# Designing a minibinder against chloramphenicol acetyltransferase

The binder covers a surface of *Anaeromassilibacillus* chloramphenicol acetyltransferase made largely of strands and loops, where aromatic side chains mix with serines and exposed backbone. The starting design is a helical, 65-residue minibinder. Every structure and outcome here is computed, and none has been measured.

Target sequence: MEYQKIRELQDWPRQEAFDHFYHQVVTAVTLTADVDVAPLLQACRERGLRFFPSFLHLLSRVVNRHDAFKMGHNAEGEPVIWKQVSPSYTVFQEEDSSFYSLSTEYVPEFEAFYRQVVLDIEQSKPLQGPQWKEEPPNRFYVSCIPWLHYRGFNMQMYGDGKLLCPIFTWGKFERSGDKTVMPLTIQIHHASADGFHIAQLFQELQWEVDHFSEEQAGA

Starting binder: MTIEEFAKRYPSSPIMIALHYFLYLGYQAWKKEMEAKKARGSEDDLEDVKESEKIVREQFGLPVR

Computed backbone of the complex, before any changes:
Amino acid sequence: MEYQKIRELQDWPRQEAFDHFYHQVVTAVTLTADVDVAPLLQACRERGLRFFPSFLHLLSRVVNRHDAFKMGHNAEGEPVIWKQVSPSYTVFQEEDSSFYSLSTEYVPEFEAFYRQVVLDIEQSKPLQGPQWKEEPPNRFYVSCIPWLHYRGFNMQMYGDGKLLCPIFTWGKFERSGDKTVMPLTIQIHHASADGFHIAQLFQELQWEVDHFSEEQAGA
Amino acid sequence: MTIEEFAKRYPSSPIMIALHYFLYLGYQAWKKEMEAKKARGSEDDLEDVKESEKIVREQFGLPVR
Repeated sequence: MEYQKIRELQDWPRQEAFDHFYHQVVTAVTLTADVDVAPLLQACRERGLRFFPSFLHLLSRVVNRHDAFKMGHNAEGEPVIWKQVSPSYTVFQEEDSSFYSLSTEYVPEFEAFYRQVVLDIEQSKPLQGPQWKEEPPNRFYVSCIPWLHYRGFNMQMYGDGKLLCPIFTWGKFERSGDKTVMPLTIQIHHASADGFHIAQLFQELQWEVDHFSEEQAGA
Repeated sequence: MTIEEFAKRYPSSPIMIALHYFLYLGYQAWKKEMEAKKARGSEDDLEDVKESEKIVREQFGLPVR
């Protein structure tokens, strides 16, 4: 697990903003915007892919491009920027009608990641007690609310205010003409990211969704 | 089920336990609504159940039936 300590960064443009929002005016931002997932859903239908692992990879790919979304703490509790982060995602246990967490290591190759997510979910079904793997420190969080097409979502967390990684949640997608609109919410510490970073994430994610079939066909 | 009982039964990261409990309660309510629609049995209600269950399965990454 490779990282840089934030306090050891040289000439980091966001150092002043990080110190302000992390130590003085503790602030988190929650923003919901739409993603048109129709191109990905079409590709999934044509190729027999499941939506969740596919979208999870595209999201993880965009997250891993930007230091703003790869912040956390080392074992000593110091703020760091990870070289790479992996999703800790919500799994639905159909047999119990309930939910738990899993993590899958991010790799850039779509098919390798996709198959590992499917395998990890399948192997987790009989889990009881301590065989539950603790998530890695280099992580971000993912969940969904698939029975509700919401226009905004916020879960206010009043802990110590030091969580630096993003939490993503998405809602029920809904058809609107030629588009299929899915609300996606990011909650992130303002020490980690500004509005520019969030806007960039949504733009890049939409690009990945739009070009998913072209990238796979070109391989 | 209380949140304490839930957390013991379905371990998650501490930050995600509250969200997972929120999902659990919401899912139970959604299931109850789907059962009520099935019991009414109108064409519109049965079509809604079929489509809703398909979407929920798809967005949770379950196999499509």

Each design is compared with its parent, the best design up to that point. Substitutions are always in the binder, and the residues they contact belong to the target.

## 1. Leu23Asn

Does Leu23Asn make the binder stick better? Yes, it improves predicted binding. In helix 2, leucine packs against the target's Phe99, Ile145 and Trp147. Asparagine still touches Phe99 and Ile145 while hydrogen bonding to Trp147 and the Cys144 backbone, suggesting that a small amide satisfies polar groups within this greasy patch. This design becomes the parent.

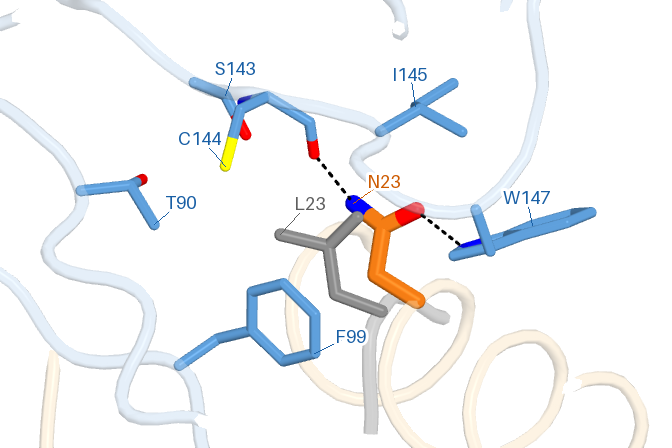
Leu23Asn beside Phe99, Cys144, Ile145 and Trp147, with the old side chain gray, the new one orange and target residues blue. These views use one predicted model apiece and draw its polar contacts as dashes; a bond that most other predictions lack is treated as absent in the text.

## 2. Arg9Ile + Lys31Pro + Ile55Leu

If the binder carried Arg9Ile + Lys31Pro + Ile55Leu, would binding get stronger? No, it is predicted to weaken greatly. In the parent, Arg9 grazes the target's Pro130, Lys31 has no stable partner, and Ile55 rests on Lys172 and Phe173. The variant cannot be placed reliably on the target. Proline may disrupt helix 2, but no substitution can be singled out.

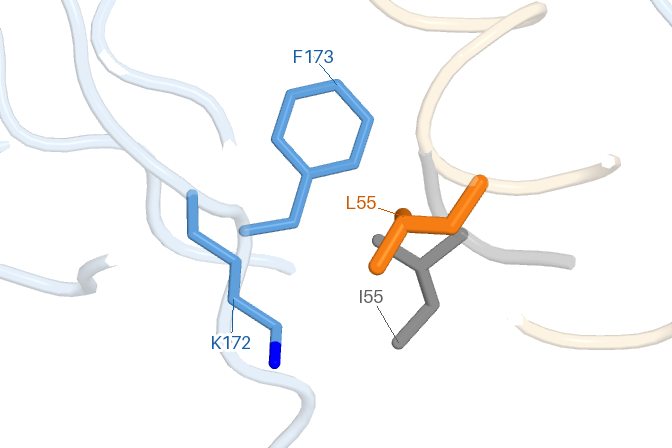
Ile55Leu beside the target's Lys172 and Phe173.

## 3. Tyr24Ile

Would Tyr24Ile hurt binding? Yes, it is predicted to hurt badly. The helix 2 tyrosine only brushes the target's Ser97 and Phe99, whereas isoleucine packs against Ser98 and Phe99. Those contacts do not explain the loss, although binder Asn23 also gives up its backbone hydrogen bond to Trp147.

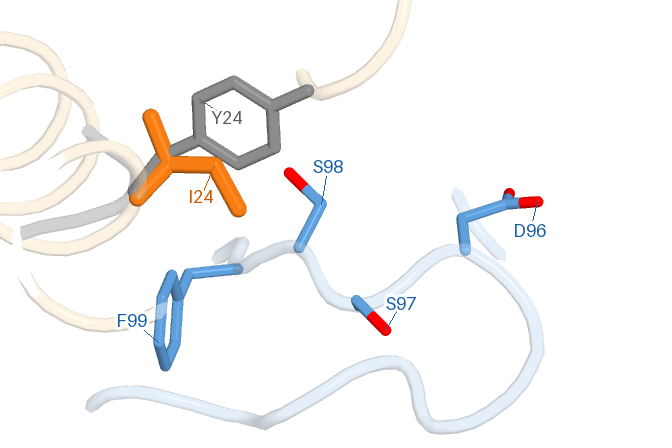
Tyr24Ile near the target's Ser97, Ser98 and Phe99.

## 4. Tyr10Asn

How does Tyr10Asn affect the bound state? It is predicted to stabilise it. This loop tyrosine lies against the target's Asp96 and Ser98. Asparagine touches Ser98 and Phe99 and hydrogen bonds to the Phe99 backbone, while binder Pro11 gains a backbone hydrogen bond with Ser101. The shorter side chain may let the loop settle against the strand. Asn10 joins Asn23 in the parent.

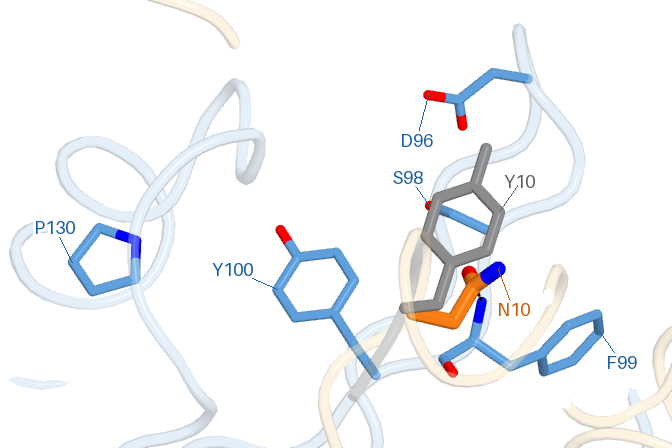
Tyr10Asn beside the target's Asp96, Ser98 and Phe99.

## 5. Phe6Tyr

Does Phe6Tyr help or hurt? It hurts predicted binding. The helix 1 phenylalanine hardly reaches the target's Phe99, while tyrosine hydrogen bonds to its backbone. However, binder Asn10 loses contact with Ser98, and Pro11 loses its bond to Ser101, so the added hydroxyl may unsettle the loop.

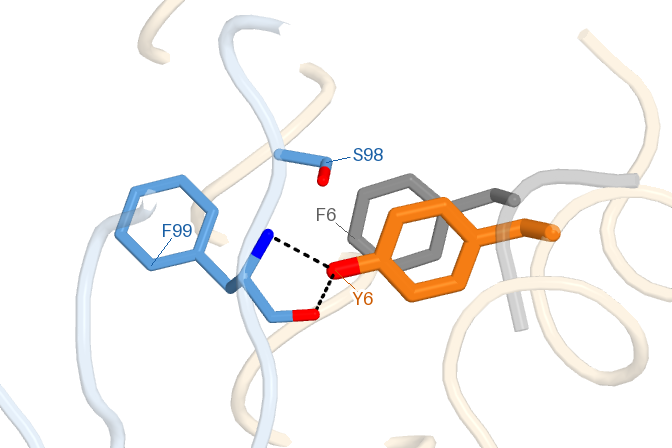
Phe6Tyr near the target's Ser98 and Phe99.

## 6. Ile15Leu

How does Ile15Leu change binding? It erodes it in the model. Early in helix 2, isoleucine fits against the target's Tyr141, Met157 and Leu163. Leucine trades Leu163 for Ile167, and binder Pro11 loses its hold on Ser101 and Trp132. Since both side chains are hydrophobic, branching probably matters.

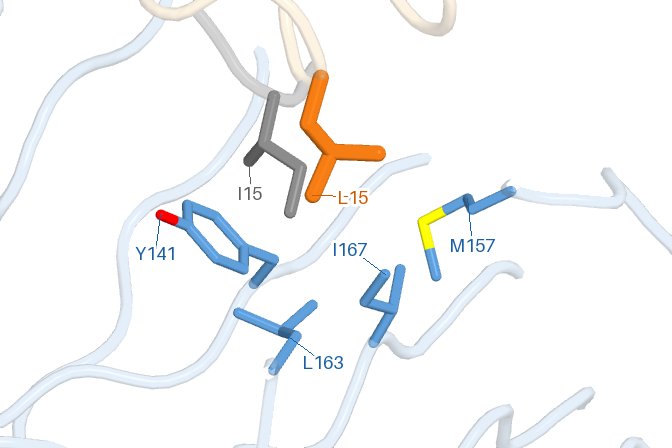
Ile15Leu among the target's Tyr141, Met157, Leu163 and Ile167.

## 7. Ile15Leu + Ala18Thr + Glu51Leu

Does Ile15Leu + Ala18Thr + Glu51Leu make the binder stick better? No, predicted binding is far worse. Leu15 keeps isoleucine's partners and adds Ile167, and Thr18 presses on Met155, which alanine only grazes. In helix 3, Leu51 forfeits glutamate's salt bridge to the target's Arg175. That loss may contribute, but Ile15Leu is already unfavorable alone and the other substitutions are not separated.

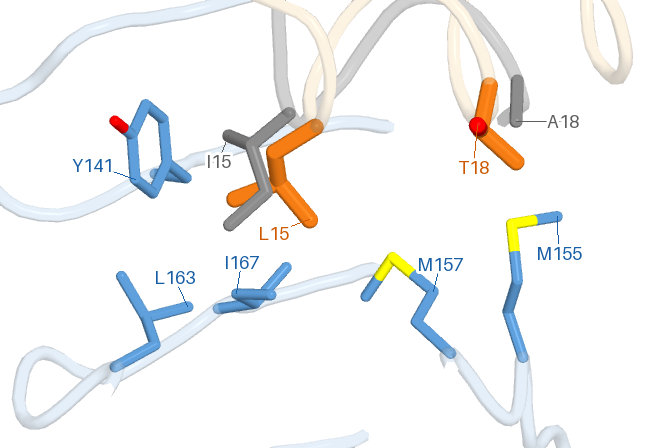
Ile15Leu + Ala18Thr near the target's Tyr141, Met155, Met157, Leu163 and Ile167.

## 8. Leu19Phe

If the binder carried Leu19Phe, would binding get stronger? No, it is expected to weaken instead. Phenylalanine keeps this helix 2 leucine's contacts with the target's Ser143, Phe153 and Met155 and adds Ile167. Yet binder Ile15 leaves Tyr141, and His20 loses its bond to the Phe99 backbone. The ring may be too bulky for its neighbors to stay seated.

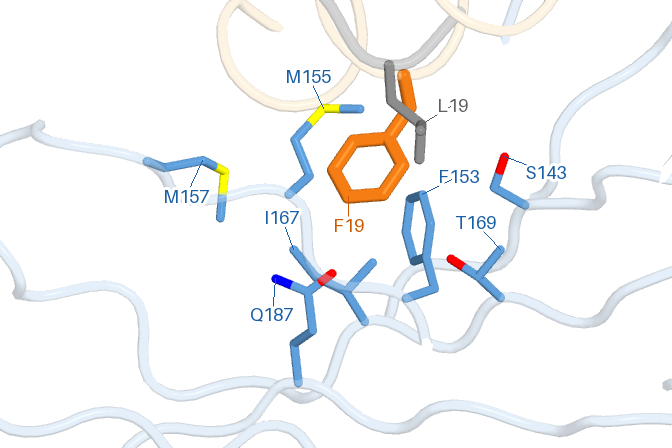
Leu19Phe among the target's Ser143, Phe153, Met155 and Ile167.

## 9. Arg57Tyr

Would Arg57Tyr hurt binding? Yes, it is predicted to hurt. This helix 3 arginine forms a salt bridge with the target's Glu94 and a backbone hydrogen bond to Arg50. Tyrosine finds no lasting partner, which suggests that the positive charge is useful here.

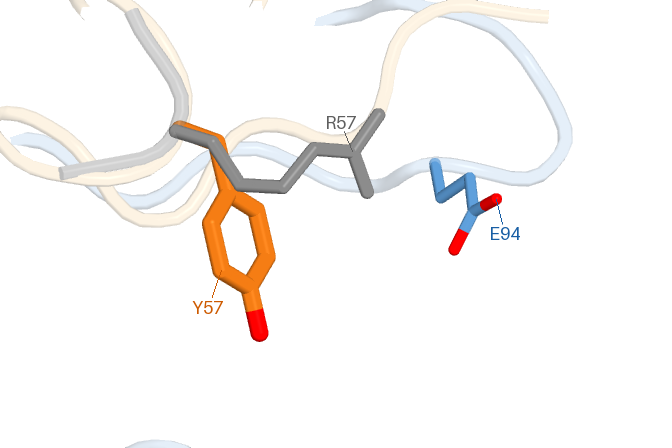
Arg57Tyr near the target's Glu94.

## 10. Tyr27Phe

How does Tyr27Phe affect the bound state? It is predicted to destabilise it severely. Both rings pack from helix 2 against the target's Phe92, Phe99 and Trp147, but only tyrosine reaches Ser97. Binder Asn10 also loses its contacts with Ser98 and Phe99. The hydroxyl may help position the binder along this strand.

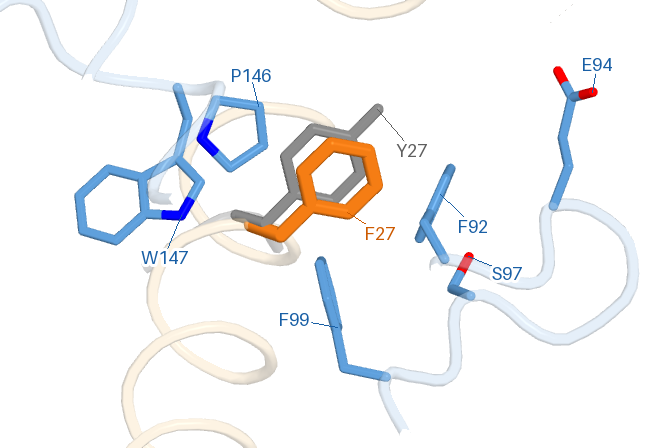
Tyr27Phe among the target's Phe92, Ser97, Phe99 and Trp147.

## 11. Tyr24Asp

Does Tyr24Asp help or hurt? It hurts predicted binding greatly. In this parent, tyrosine packs against the target's Ser97 and Phe99. Aspartate retains only Phe99, and binder Tyr27 also loses Ser97. Since hydrophobic isoleucine fares badly too, charge alone is an unlikely explanation, and the site may need tyrosine's broad ring.

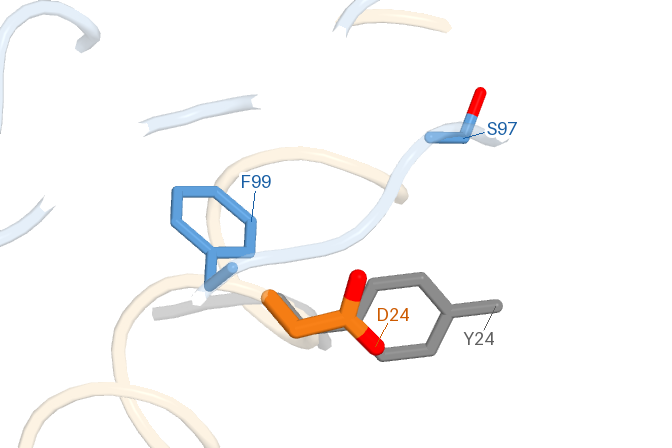
Tyr24Asp beside the target's Ser97 and Phe99.

## 12. Gln59Gly

How does Gln59Gly change binding? It erodes predicted binding. From helix 3, glutamine packs against the target's Phe51, Lys172 and Phe173 and hydrogen bonds to the backbone of Gly171 and Phe173. Glycine makes only glancing contacts, so the change probably removes an anchor and may loosen the helix.

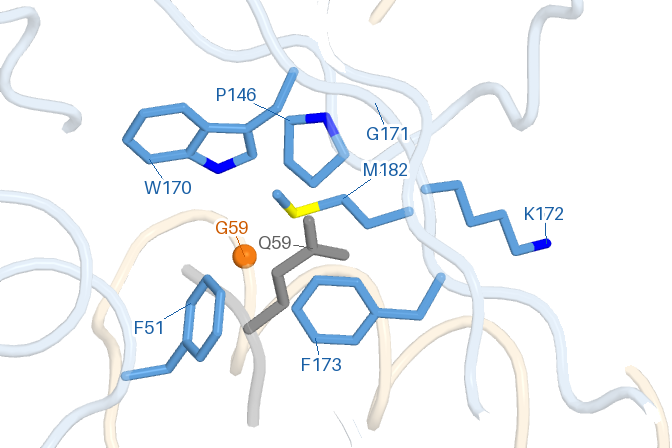
Gln59Gly near the target's Phe51, Gly171, Lys172 and Phe173.

## 13. Gly26Val

Does Gly26Val make the binder stick better? No, predicted binding stays roughly where it was. The helix 2 glycine scarcely meets the target's Trp147, whereas valine packs against Ile145, Trp147 and Leu148. Losses elsewhere, including the bond from binder Pro11 to Ser101, may cancel the gain. The parent keeps glycine.

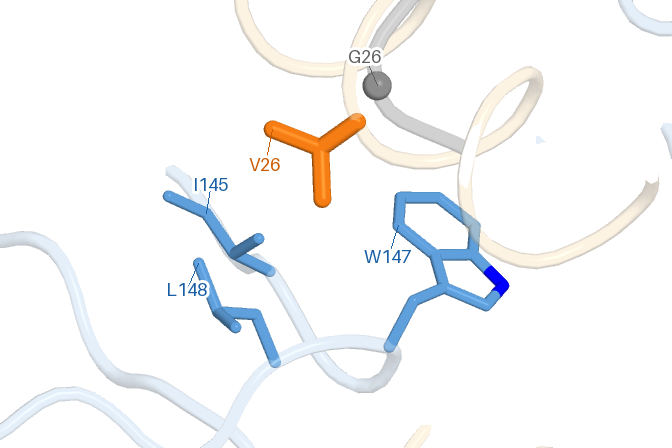
Gly26Val beside the target's Ile145, Trp147 and Leu148.

## 14. Pro14Thr

If the binder carried Pro14Thr, would binding get stronger? No, it is predicted to weaken sharply. Proline, at the start of helix 2, rests on the target's Trp132, while threonine makes no consistent contact. Proline's rigid ring probably both complements the tryptophan and shapes the turn into the helix.

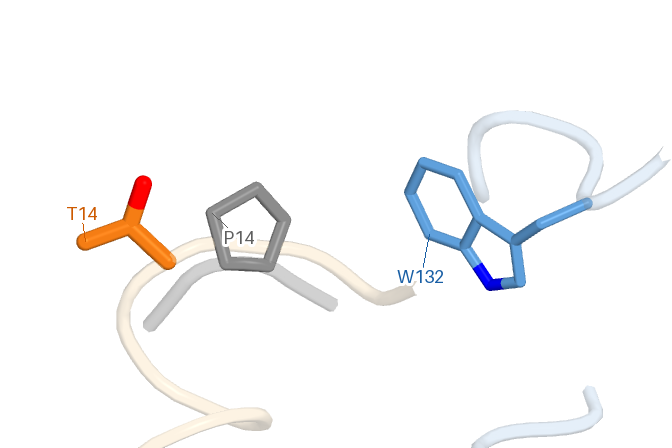
Pro14Thr beside the target's Trp132.

## 15. His20Met + Gly26Tyr + Phe60Ile

Would His20Met + Gly26Tyr + Phe60Ile hurt binding? No, it is predicted to help. Met20 gives up histidine's hydrogen bonds to the target's Thr90 and Phe99 but packs against Thr90, Phe99, Tyr100 and Ser101. Tyr26 covers Trp147 and Leu148. In helix 3, Ile60 retains only Pro146 from phenylalanine's broad patch. Better hydrophobic packing along helix 2 may be responsible, though this design alone cannot divide the credit. All three substitutions enter the parent.

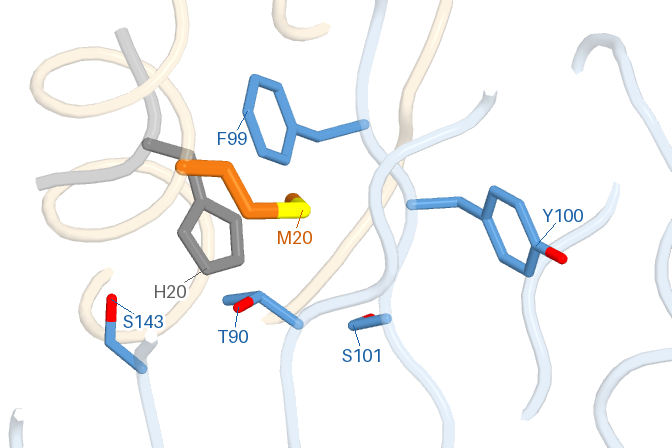
His20Met beside the target's Thr90, Phe99, Tyr100 and Ser101.

## 16. Tyr26Gly

How does Tyr26Gly affect the bound state? It is predicted to destabilise it. Restoring glycine leaves only a faint touch on the target's Trp147 and none on Leu148. This isolates a benefit from Tyr26 in the present parent. As valine earlier made little difference, a large ring may suit this loop better than a small branched group.

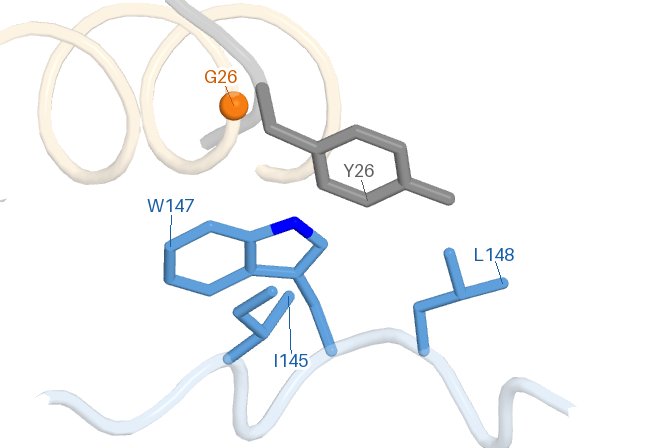
Tyr26Gly near the target's Trp147 and Leu148.

## 17. Val56Ala

Does Val56Ala help or hurt? Neither, according to the prediction. The helix 3 valine touches the target's Pro146 and Trp147, and alanine keeps only Pro146. The lost contact seems dispensable, perhaps because helix 2 already covers Trp147. The parent retains valine.

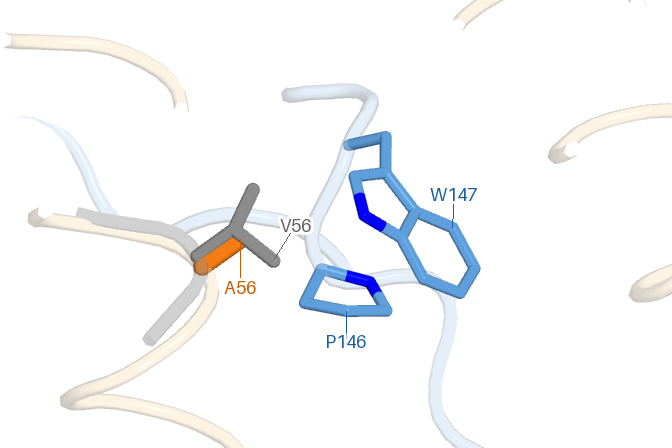
Val56Ala beside the target's Pro146 and Trp147.

## 18. Leu19Ile

How does Leu19Ile change binding? It leaves predicted binding about as is. Leucine here touches the target's Ser143, Met155, Met157 and Ile167, while isoleucine keeps only Met157. Together with the phenylalanine result, this suggests that avoiding excess bulk matters more than filling the site. Leucine stays.

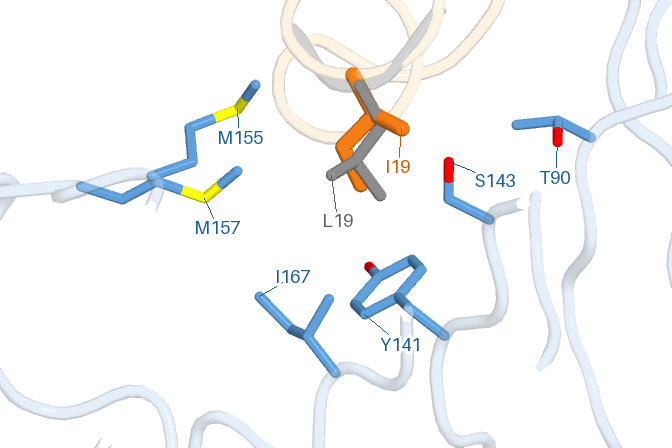
Leu19Ile among the target's Ser143, Met155, Met157 and Ile167.

## The best design

Design 15 is the best overall, carrying Tyr10Asn + His20Met + Leu23Asn + Gly26Tyr + Phe60Ile. It is predicted to bind far better than the starting design, with a confidently modelled interface.

Final binder: MTIEEFAKRNPSSPIMIALMYFNYLYYQAWKKEMEAKKARGSEDDLEDVKESEKIVREQIGLPVR

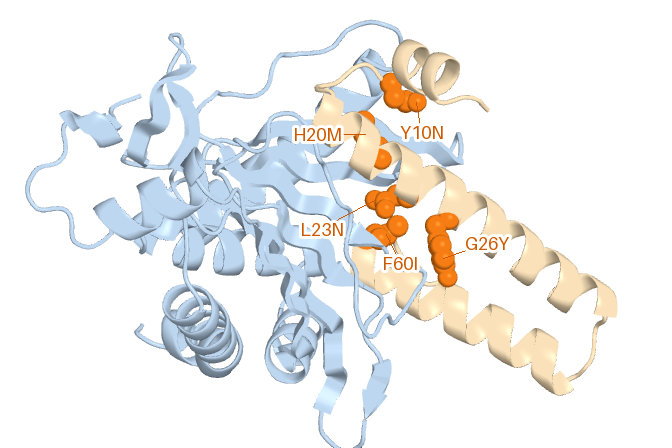
The final complex, with the target pale blue, the binder pale orange and side chains that differ from the start as orange spheres.

## What this target wants

The predictions favor an interface carried by helix 2. Binder Pro14 and Ile15 suit the target's Trp132 and the Tyr141 patch, and position 19 prefers a medium aliphatic side chain. Tyrosines are favored at 24 near Phe99, at 26 over Trp147 and Leu148, and at 27 between Phe92, Trp147 and Ser97. Met20 and Ile60 are compatible, but their separate contributions are unknown.

Well-placed polar groups complete the modelled fit. Asn10 lies along the strand at the target's Ser98, Asn23 reaches the Cys144 backbone, Gln59 bonds to the backbone of Gly171 and Phe173, and Arg57 pairs with Glu94. Binder position 56 tolerates trimming to alanine.

The predictions argue against a bulky ring at 19, replacing Pro14 or Tyr24, and removing the charge at 57 or the side chain at 59. They also caution against assuming that conservative changes are safe: Phe6Tyr, Ile15Leu and Tyr27Phe all lower predicted binding, and an added contact can come at the cost of others nearby.